The target was the bacterial plasmid maintenance system killer protein.

Target sequence: MIQSFGNRDTELVWLREASPRIDPRIHKTSNRKLHQLDAAVSLNSLRVPPGNRLEALKGDRKGTFSIRVNQQWRITFRWTEAGPADVVIEDYH

Starting antibody Fv, with the heavy (HC) and light (LC) chains each numbered sequentially: VH: EVQLVESGGGLVQPGRSLRLSCTTSGFTSNDFAISWFRQAPGKGLEWVGFIESSRDGGTAEYAAFVKGRFTISRDDSRSIAYLQMTSLKPEDTAVYYCSREDDDDDYFAYWGQGTLVTVSS VL: DILMTQTPLSLSVTPGQPASISCKSSQSLQVATGYSNLYWYLQKPGQSPQLLIYEMSDRASGVPERFSGSGSGTDFTLKIRRVEAEDVGVYYCMQMYALPLTFGQGTKVEIK

Here is the predicted structure of the unmutated complex.
């Protein structure tokens, strides 16, 4: 179960509300992947479909994981015992 | 244009080994998962396994029937994914397909034409 | 493993008539309300599989509007509103909800 969102824009996509700073073309896919993240019982379960590209981030982002939305966008989060936390939809820049 | 071409199929005796290749072209990055599927003559489709992109650690997953006999690997410098098959059995007789995921959506969009593997005495 | 069961296994359709193919999973494939990790492929005679429908109901690029997918968590349907001669082949459902990835047995569609 998602414990927290790292910003309001991501929470709005989760709620299926207008989120003007996130590309509208990815809202459906992002919402679907947020729900997959919410339902995940383990980090390893996120390796399917393989297009999720589950990745542990490195460097100053160590402790953060990501799953892919498309070539440009990803969802990042921390994995806690209670579930994913600080969930953010972000551009790969 | 994205293209995948399987090669390396042929007739092989039970208990022997064979390596299949999936040569990919028409894209600038090998940052995609590659999956192997198979289809026994006159039968349905069956998943063999996939390998994640090297950026994601290059981890492979396999169907249960593989039981350690097959290994999926990739050489991104050559744009090739491999299916190394060992301890081949007659029930491994099939056309083997490789497939690559879509650029944006979570499905296997691009398929090769397949290569036939026949395991027989 | 998630078992995928297709019915019918064979279907003979007069051109211009509708066709409907059922796929049932042994457990829920639902990711979210209205979304399931269920896919439909068509394999035309002598060809490799091609994707028709992903995520239960979304058409892949270039797939005609006469194809539609629908369903629930365990019961899924592919519909062809008006079957054309080019639609002959074997239709497979597949799930990517959990490893291992699994297919239905296939439904052969013929024109008659």
């Amino acid at each position: 179960m998602i414990q927290s969102f790292g910003n309001r824009d991501t929470e709005l996509v989760w709620l299926r509300e207008a989120s003007p700073r996130i590309d509208p073309r990815i809202h459906k896919t992002s919402n679907r992947k947020l729900h997959q993240l919410d339902a995940a019982v383990s980090l390893n379960s996120l390796r399917v479909p393989p297009g999720n590209r589950l990745e542990a981030l490195k460097g100053d982002r160590k402790g953060t994981f990501s799953i892919r939305v498309n070539q440009q966008w990803r969802i990042t989060f921390r994995w806690t015992e209670a579930g994913p936390a600080d969930v953010v939809i972000e551009d790969y820049h | 244009e994205v293209q995948l071409v399987e090669s390396g199929g042929g007739l092989v005796q039970p208990g022997r080994s064979l390596r299949l290749s999936c040569t990919t072209s028409g894209f600038t990055s090998n940052d995609f998962a590659i999956s192997w599927f198979r289809q026994a003559p006159g039968k349905g489709l069956e998943w063999v396994g996939f390998i994640e992109s090297s950026r994601d650690g290059g981890t492979a997953e396999y169907a249960a029937f593989v039981k350690g006999r097959f290994t999926i690997s990739r050489d991104d410098s050559r744009s090739i994914a491999y299916l190394q098959m060992t301890s081949l059995k007659p029930e491994d007789t099939a056309v083997y397909y490789c497939s690559r995921e879509d650029d944006d959506d979570d499905y296997f969009a691009y398929w090769g034409q397949g290569t036939l593997v026949t395991v027989s005495s | 493993d998630i078992l995928m069961t297709q019915t019918p296994l064979s279907l003979s359709v007069t051109p211009g008539q509708p066709a409907s193919i059922s796929c049932k999973s042994s457990q829920s494939l639902q990711v979210a309300t209205g979304y399931s990790n269920l896919y439909w492929y068509l394999q035309k005679p002598g060809q490799s599989p091609q994707l028709l429908i992903y995520e239960m109901s979304d058409r892949a690029s270039g797939v005609p509007e006469r194809f539609s997918g629908s369903g629930s968590g365990t019961d899924f349907t592919l519909k062809i509103r008006r079957v054309e001669a080019e639609d002959v082949g074997v239709y497979y459902c597949m799930q990517m909800y959990a490893l291992p990835l699994t297919f239905g047995q296939g439904t052969k569609v013929e024109i008659k």

Nothing here was measured at the bench; every structure and every effect on binding is a model's prediction.

The first candidate was HC D31L/F32P, in CDR-H1. HC D31 had made a backbone hydrogen bond to target R53, while HC F32 only grazed target R53 and Q71. The candidate was predicted to bind about as well as the starting design, which remained the running best. Neither new residue held a steady contact, and target R53 lost its salt bridge to HC E101 and packed against HC S53 instead of HC D56. The contacts around that arginine were apparently negotiable.

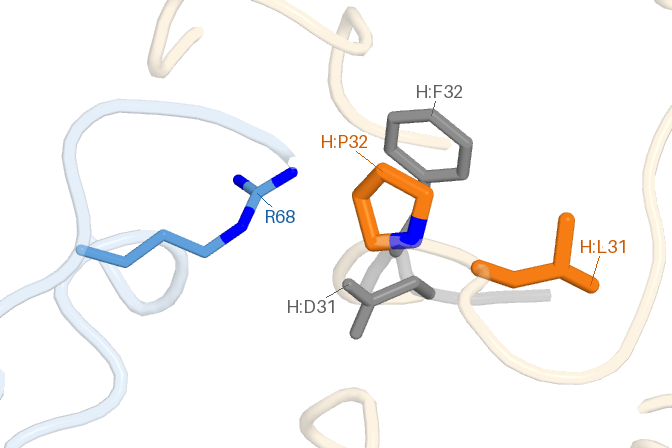
HC D31L/F32P near target R68, with the old binder laid onto the new pose, old side chains in gray, new ones in orange and the target in blue. Each close-up shows one of several predicted models, with close polar atoms joined by dashes; a bond that most other predictions lack is treated as absent in the text.

Next came HC D104P with LC T33H. HC D104, in CDR-H3, had rested against target N70, and LC T33, in CDR-L1, had brushed target R16. With both substitutions in the sequence, predicted affinity was lower. The proline lay against target T29 and V69, and its neighbors rearranged: HC D103 traded its backbone hydrogen bond to target R68 for a salt bridge, and HC D105 engaged target T29 and R32. Proline may have forced a less favorable loop shape despite these new contacts, though the histidine's share could not be separated.

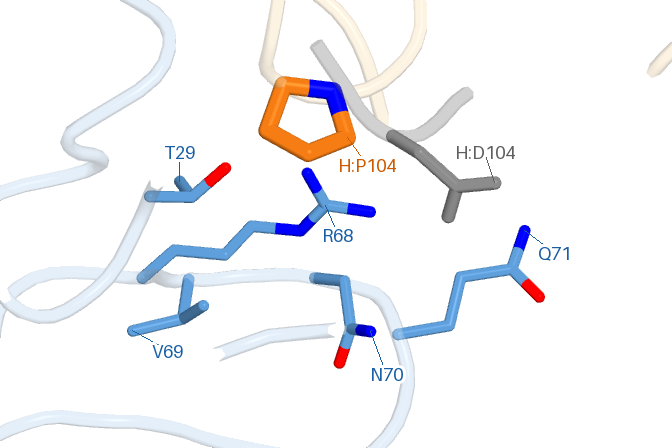
HC D104P among target T29, R68, V69, N70 and Q71.

HC F32Y was then paired with LC Y35K. The phenylalanine had been at the fringe of the interface, whereas the CDR-L1 tyrosine had lain against target K28 and R32. The modelled effect was to reduce binding sharply relative to the running best. The complex could not be placed with confidence, so there were no new contacts to read. Putting a lysine in place of an aromatic ring beside positive side chains is a plausible cause, but it was not tested alone.

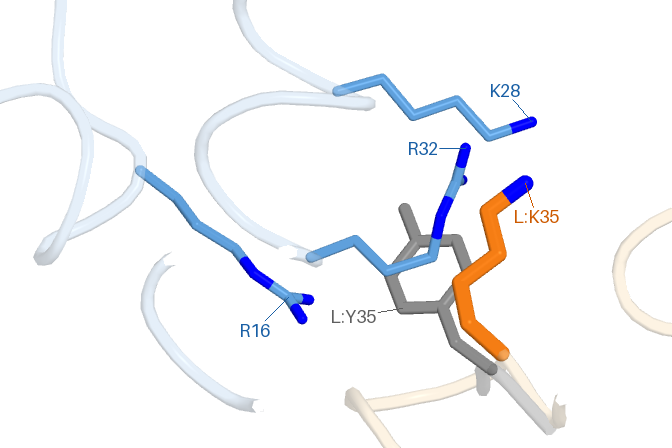
LC Y35K laid onto the earlier design's pose, with target R16, K28 and R32.

HC F32L/D103E changed the same peripheral phenylalanine along with the CDR-H3 aspartate that made a backbone hydrogen bond to target R68. Computed binding strength seemed level with the running best. The glutamate kept that bond and added one to target Q71, while the leucine just reached target R68. Meanwhile target R53 lost its hydrogen bond to HC D31 and its salt bridge to HC E101, so gains and losses may have cancelled.

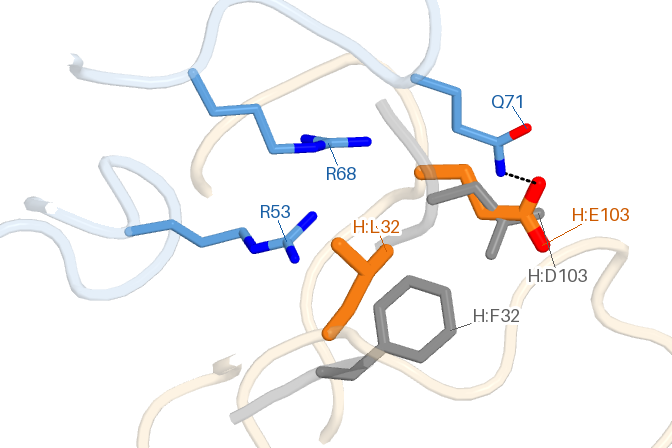
HC F32L/D103E with target R53, R68 and Q71.

The binder was next altered by HC A33G and LC D58E. The CDR-H1 alanine had sat against target P50, and the CDR-L2 aspartate had formed a salt bridge with target K28. The predicted grip on the target loosened. The glutamate preserved the salt bridge, but glycine gave up the contact with the proline. Losing that methyl group, and some backbone stiffness with it, seemed the likelier cost, and a new hydrogen bond from HC T59 to target R47 did not compensate.

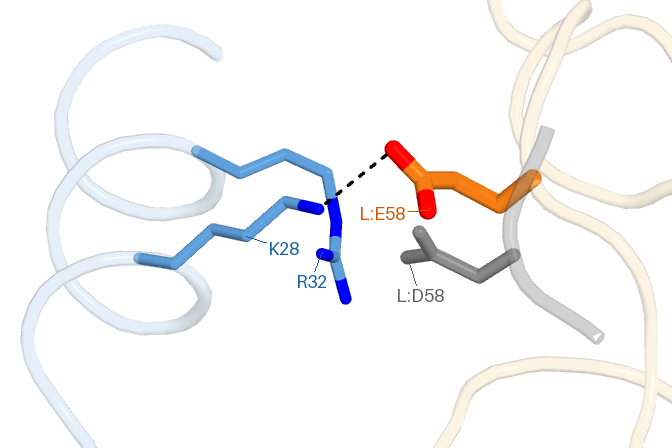
LC D58E beside target K28 and R32.

Another candidate combined HC T28D with LC T33D. The HC threonine, in CDR-H1, had no stable partner, and the LC threonine only skimmed target R16. It was predicted to bind much like the running best. Neither aspartate engaged the target, and the salt bridge from HC E101 to target R53 dropped out. Even against so basic a surface, extra negative charge without a partner seemed to buy nothing.

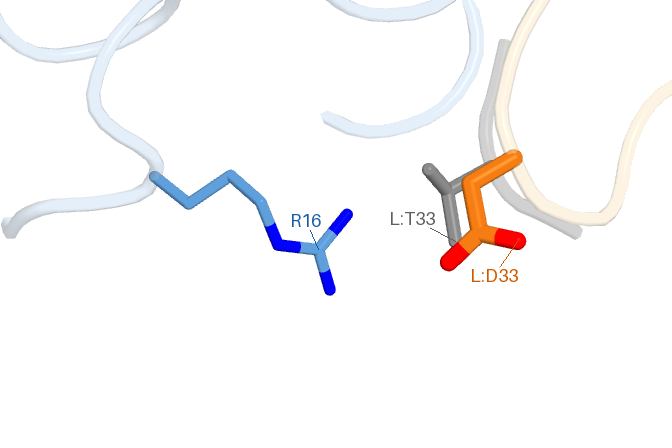
LC T33D and target R16.

LC G34D/A98Q replaced a CDR-L1 glycine that made no lasting contact and a CDR-L3 alanine at the edge of target V48. Once these were in place, predicted affinity was higher, and this became the running best, with both substitutions carried forward. LC D34 formed a salt bridge with target R16, while LC Q98 found no steady partner. Nearby, LC V31 gained packing on target H35 and LC Y35 left target K28. The salt bridge was the likeliest source of the gain, since an acid here could reach an arginine that one at LC position 33 had missed, although the glutamine's part was not isolated.

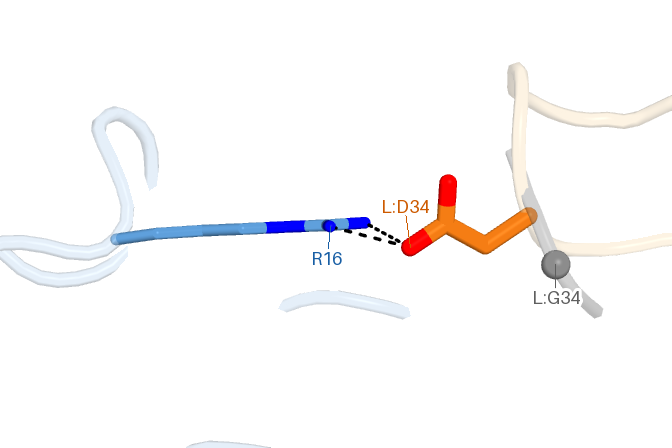
LC G34D and target R16.

On that background came HC D105N with LC E55P. HC D105 had lightly touched target T29, whereas LC E55, in CDR-L2, had both packed against target R32 and formed a salt bridge with it. The computed effect was to reduce binding. The asparagine kept its glancing contact, but the proline scarcely reached the arginine. Losing that charge pair probably mattered most, perhaps along with strain from proline, even though HC D31 picked up a salt bridge to target R53.

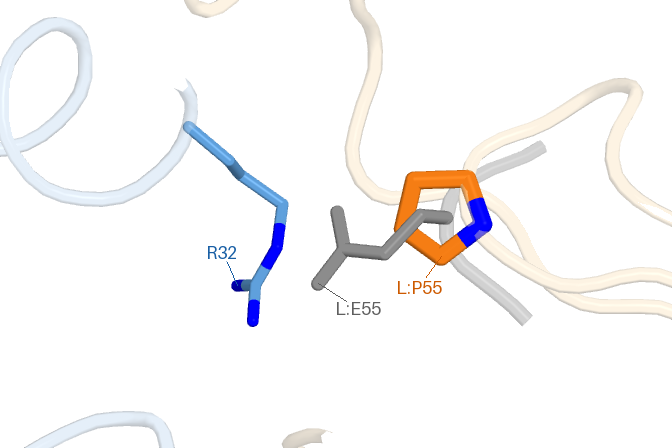
LC E55P beside target R32.

HC D103K/D106L took acids out of CDR-H3. HC D103 had made the backbone hydrogen bond to target R68, and HC D106 had paired with target K33 while lying against target P49. Predicted binding strength was far below that of the running best. The lysine made no stable contact, and the leucine only grazed target K33 and P49. A more positive loop would be expected to suit this basic patch poorly, though the damage could not be divided between the substitutions.

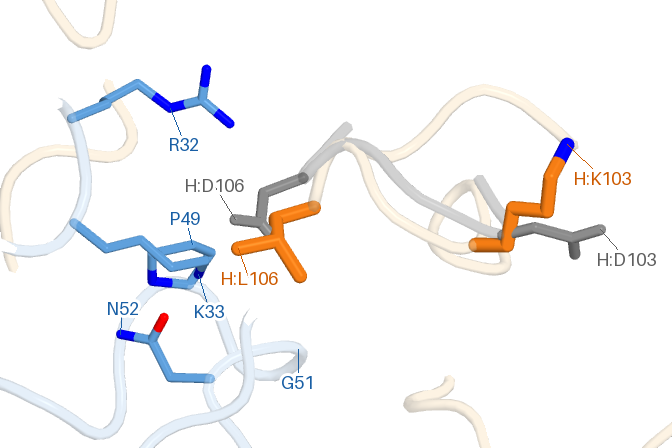
HC D103K/D106L with target R32, K33, P49, G51 and N52.

The binder was then given HC F32L and LC D34E, changing the phenylalanine that brushed target R53 and Q71 and the aspartate that paired with target R16. Its modelled grip stayed about as it was, so the running best stood. The glutamate retained the salt bridge, suggesting that either acid could reach the flexible arginine. The leucine again skimmed target R68, and HC D31 again lost its hydrogen bond to target R53.

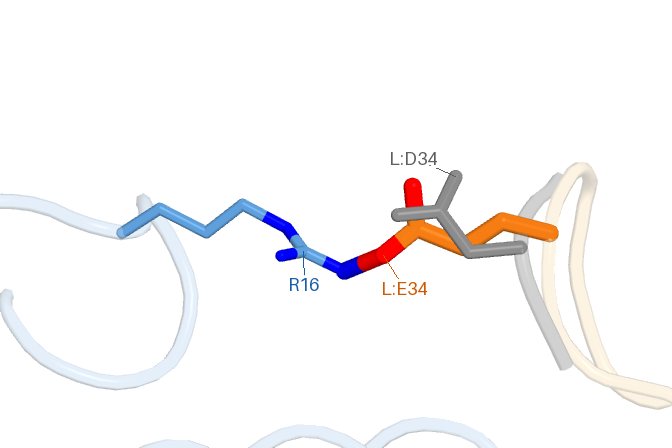
LC D34E and target R16.

HC F108K with LC L99I changed nonpolar contacts in both CDR3 loops: HC F108 had lain against target P50, and LC L99 against target V48. This candidate was predicted to bind about as tightly as the running best and was not kept. Isoleucine held on to the valine, but the lysine had no steady contact, and HC D103 and D106 lost their links to target R68, K33 and P49. New contacts in and around CDR-H2 may have made up the difference, as HC F50 met target V48, HC S53 met target R53, and HC R55 hydrogen-bonded to target Y92.

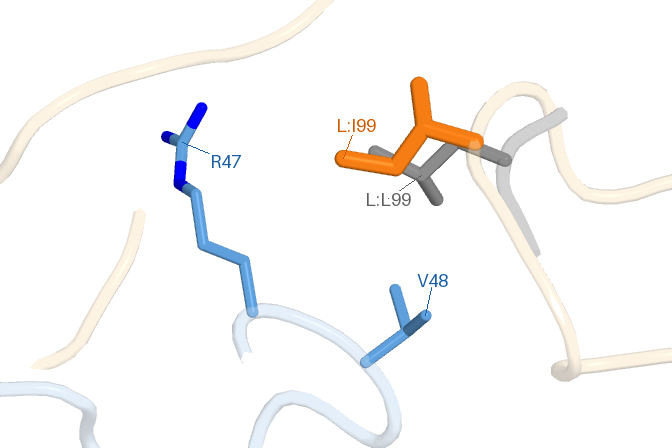
LC L99I beside target R47 and V48.

HC D103G/D106E returned to the aspartates that contacted target R68, K33 and P49. With these substitutions in, predicted affinity was much lower. Glycine still made the backbone hydrogen bond to target R68, but the glutamate held no steady contact despite keeping the charge. That suggested HC position 106 needed aspartate's short reach as well as its charge, although added flexibility from glycine could also have hurt.

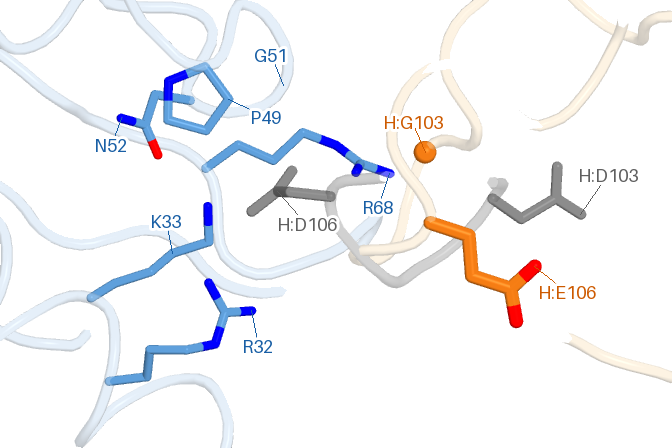
HC D103G/D106E with target K33, P49, R68 and nearby residues.

HC D56S was tried with LC N37L. In the running best, HC D56 of CDR-H2 had packed against target R53 and formed a salt bridge with it, while LC N37 of CDR-L1 had no stable contact. The modelled effect was to improve binding, and both substitutions passed into the new running best. Serine kept the packing on the arginine, and leucine settled against target P49. HC R55 also came against target E55, and HC D106 against target G51. Better nonpolar cover for the proline was a likely contributor, as was removing an acid that in the starting design had sat close to target E55.

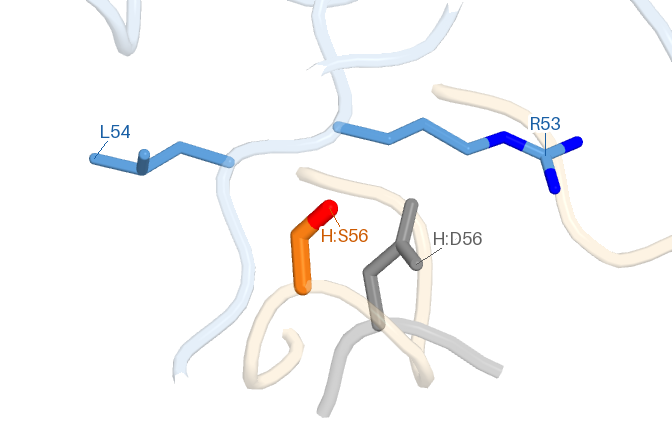
HC D56S beside target R53 and L54.

HC S29F/N30S changed CDR-H1 residues that had no regular contact with the target. Computed binding strength seemed lower than for the running best. The new residues did not engage the target either. Farther away, target R32 switched its salt bridge from LC D58 to HC D106, which left target G51, and LC Y35 gained a hydrogen bond to target N31. These shifts did not clearly explain the loss, which may have come indirectly through loop shape.

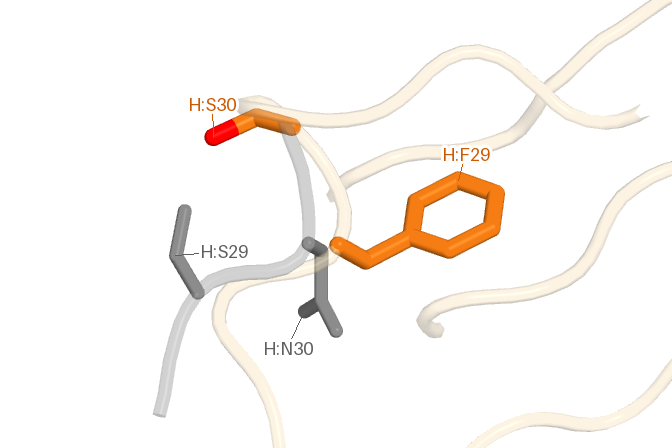
HC S29F/N30S, with the old binder laid onto the new pose and no target residue near enough to draw.

The binder was also altered by HC S53R/F108G. The CDR-H2 serine had only brushed target R53, and the phenylalanine had covered target P50. The predicted grip weakened. The new arginine formed a salt bridge with target E55, packed against target R53 and hydrogen-bonded to its backbone, but also brought like charges together. Glycine lost the proline contact, which HC Y107 took up, and HC S56 came off target R53. Since lysine had been tolerated at HC position 108 in another pairing, the cost may have lain in removing that side chain entirely, in repulsion between the arginines, or in both.

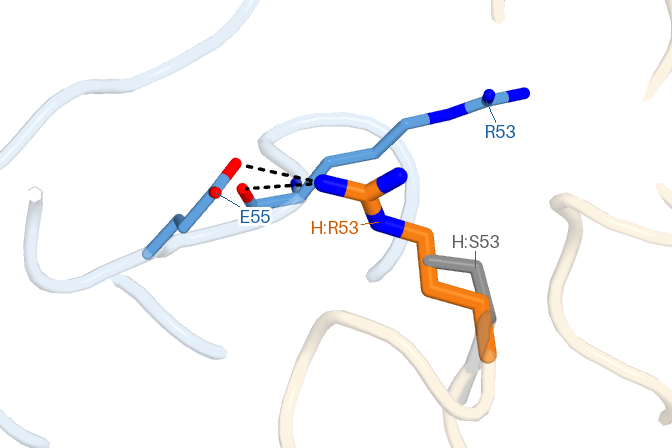
HC S53R with target R53 and E55.

The best design overall carried HC D56S and LC G34D/N37L/A98Q. It was predicted to bind far better than the starting design, with a confidently modelled interface.

Final sequence: VH: EVQLVESGGGLVQPGRSLRLSCTTSGFTSNDFAISWFRQAPGKGLEWVGFIESSRSGGTAEYAAFVKGRFTISRDDSRSIAYLQMTSLKPEDTAVYYCSREDDDDDYFAYWGQGTLVTVSS VL: DILMTQTPLSLSVTPGQPASISCKSSQSLQVATDYSLLYWYLQKPGQSPQLLIYEMSDRASGVPERFSGSGSGTDFTLKIRRVEAEDVGVYYCMQMYQLPLTFGQGTKVEIK

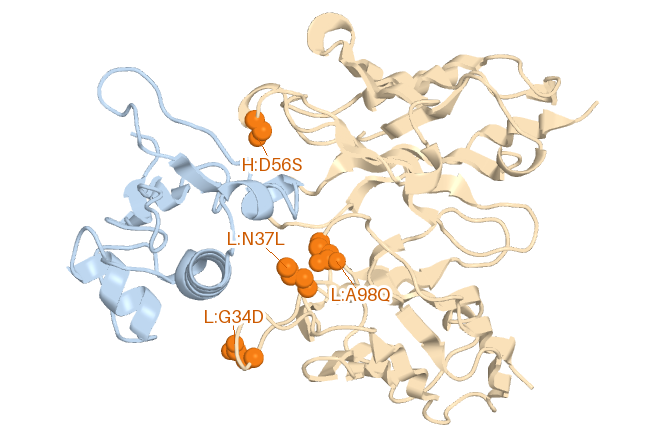
The final complex, with the target in pale blue, the binder in pale orange and the side chains that differ from the start as orange spheres.

Taken together, the predictions favored nonpolar cover for target V48, P49 and P50, surrounded by well-placed acids. LC L99 covered the valine, where isoleucine also served, LC L37 and M96 covered target P49, and HC A33, F50 and F108 covered target P50. Among the charges, the favored arrangement put aspartate or glutamate at LC position 34 for target R16, LC E55 and D58 by target R32 and K28, HC E52 and E61 by target R47, and aspartate at HC position 106 for target K33. It also kept the ring of LC Y35 on target R32, a small neutral side chain at HC position 56, and backbone hydrogen bonds from HC D103 and D104 to target R68.

Because the substitutions came in pairs, the lessons for single positions remain inferences. With that caution, the predictions argued against positive side chains facing the target's lysines and arginines, proline or glycine in place of contacting residues, and leucine or glutamate at HC position 106. Added acids seemed to help only where they could reach a partner.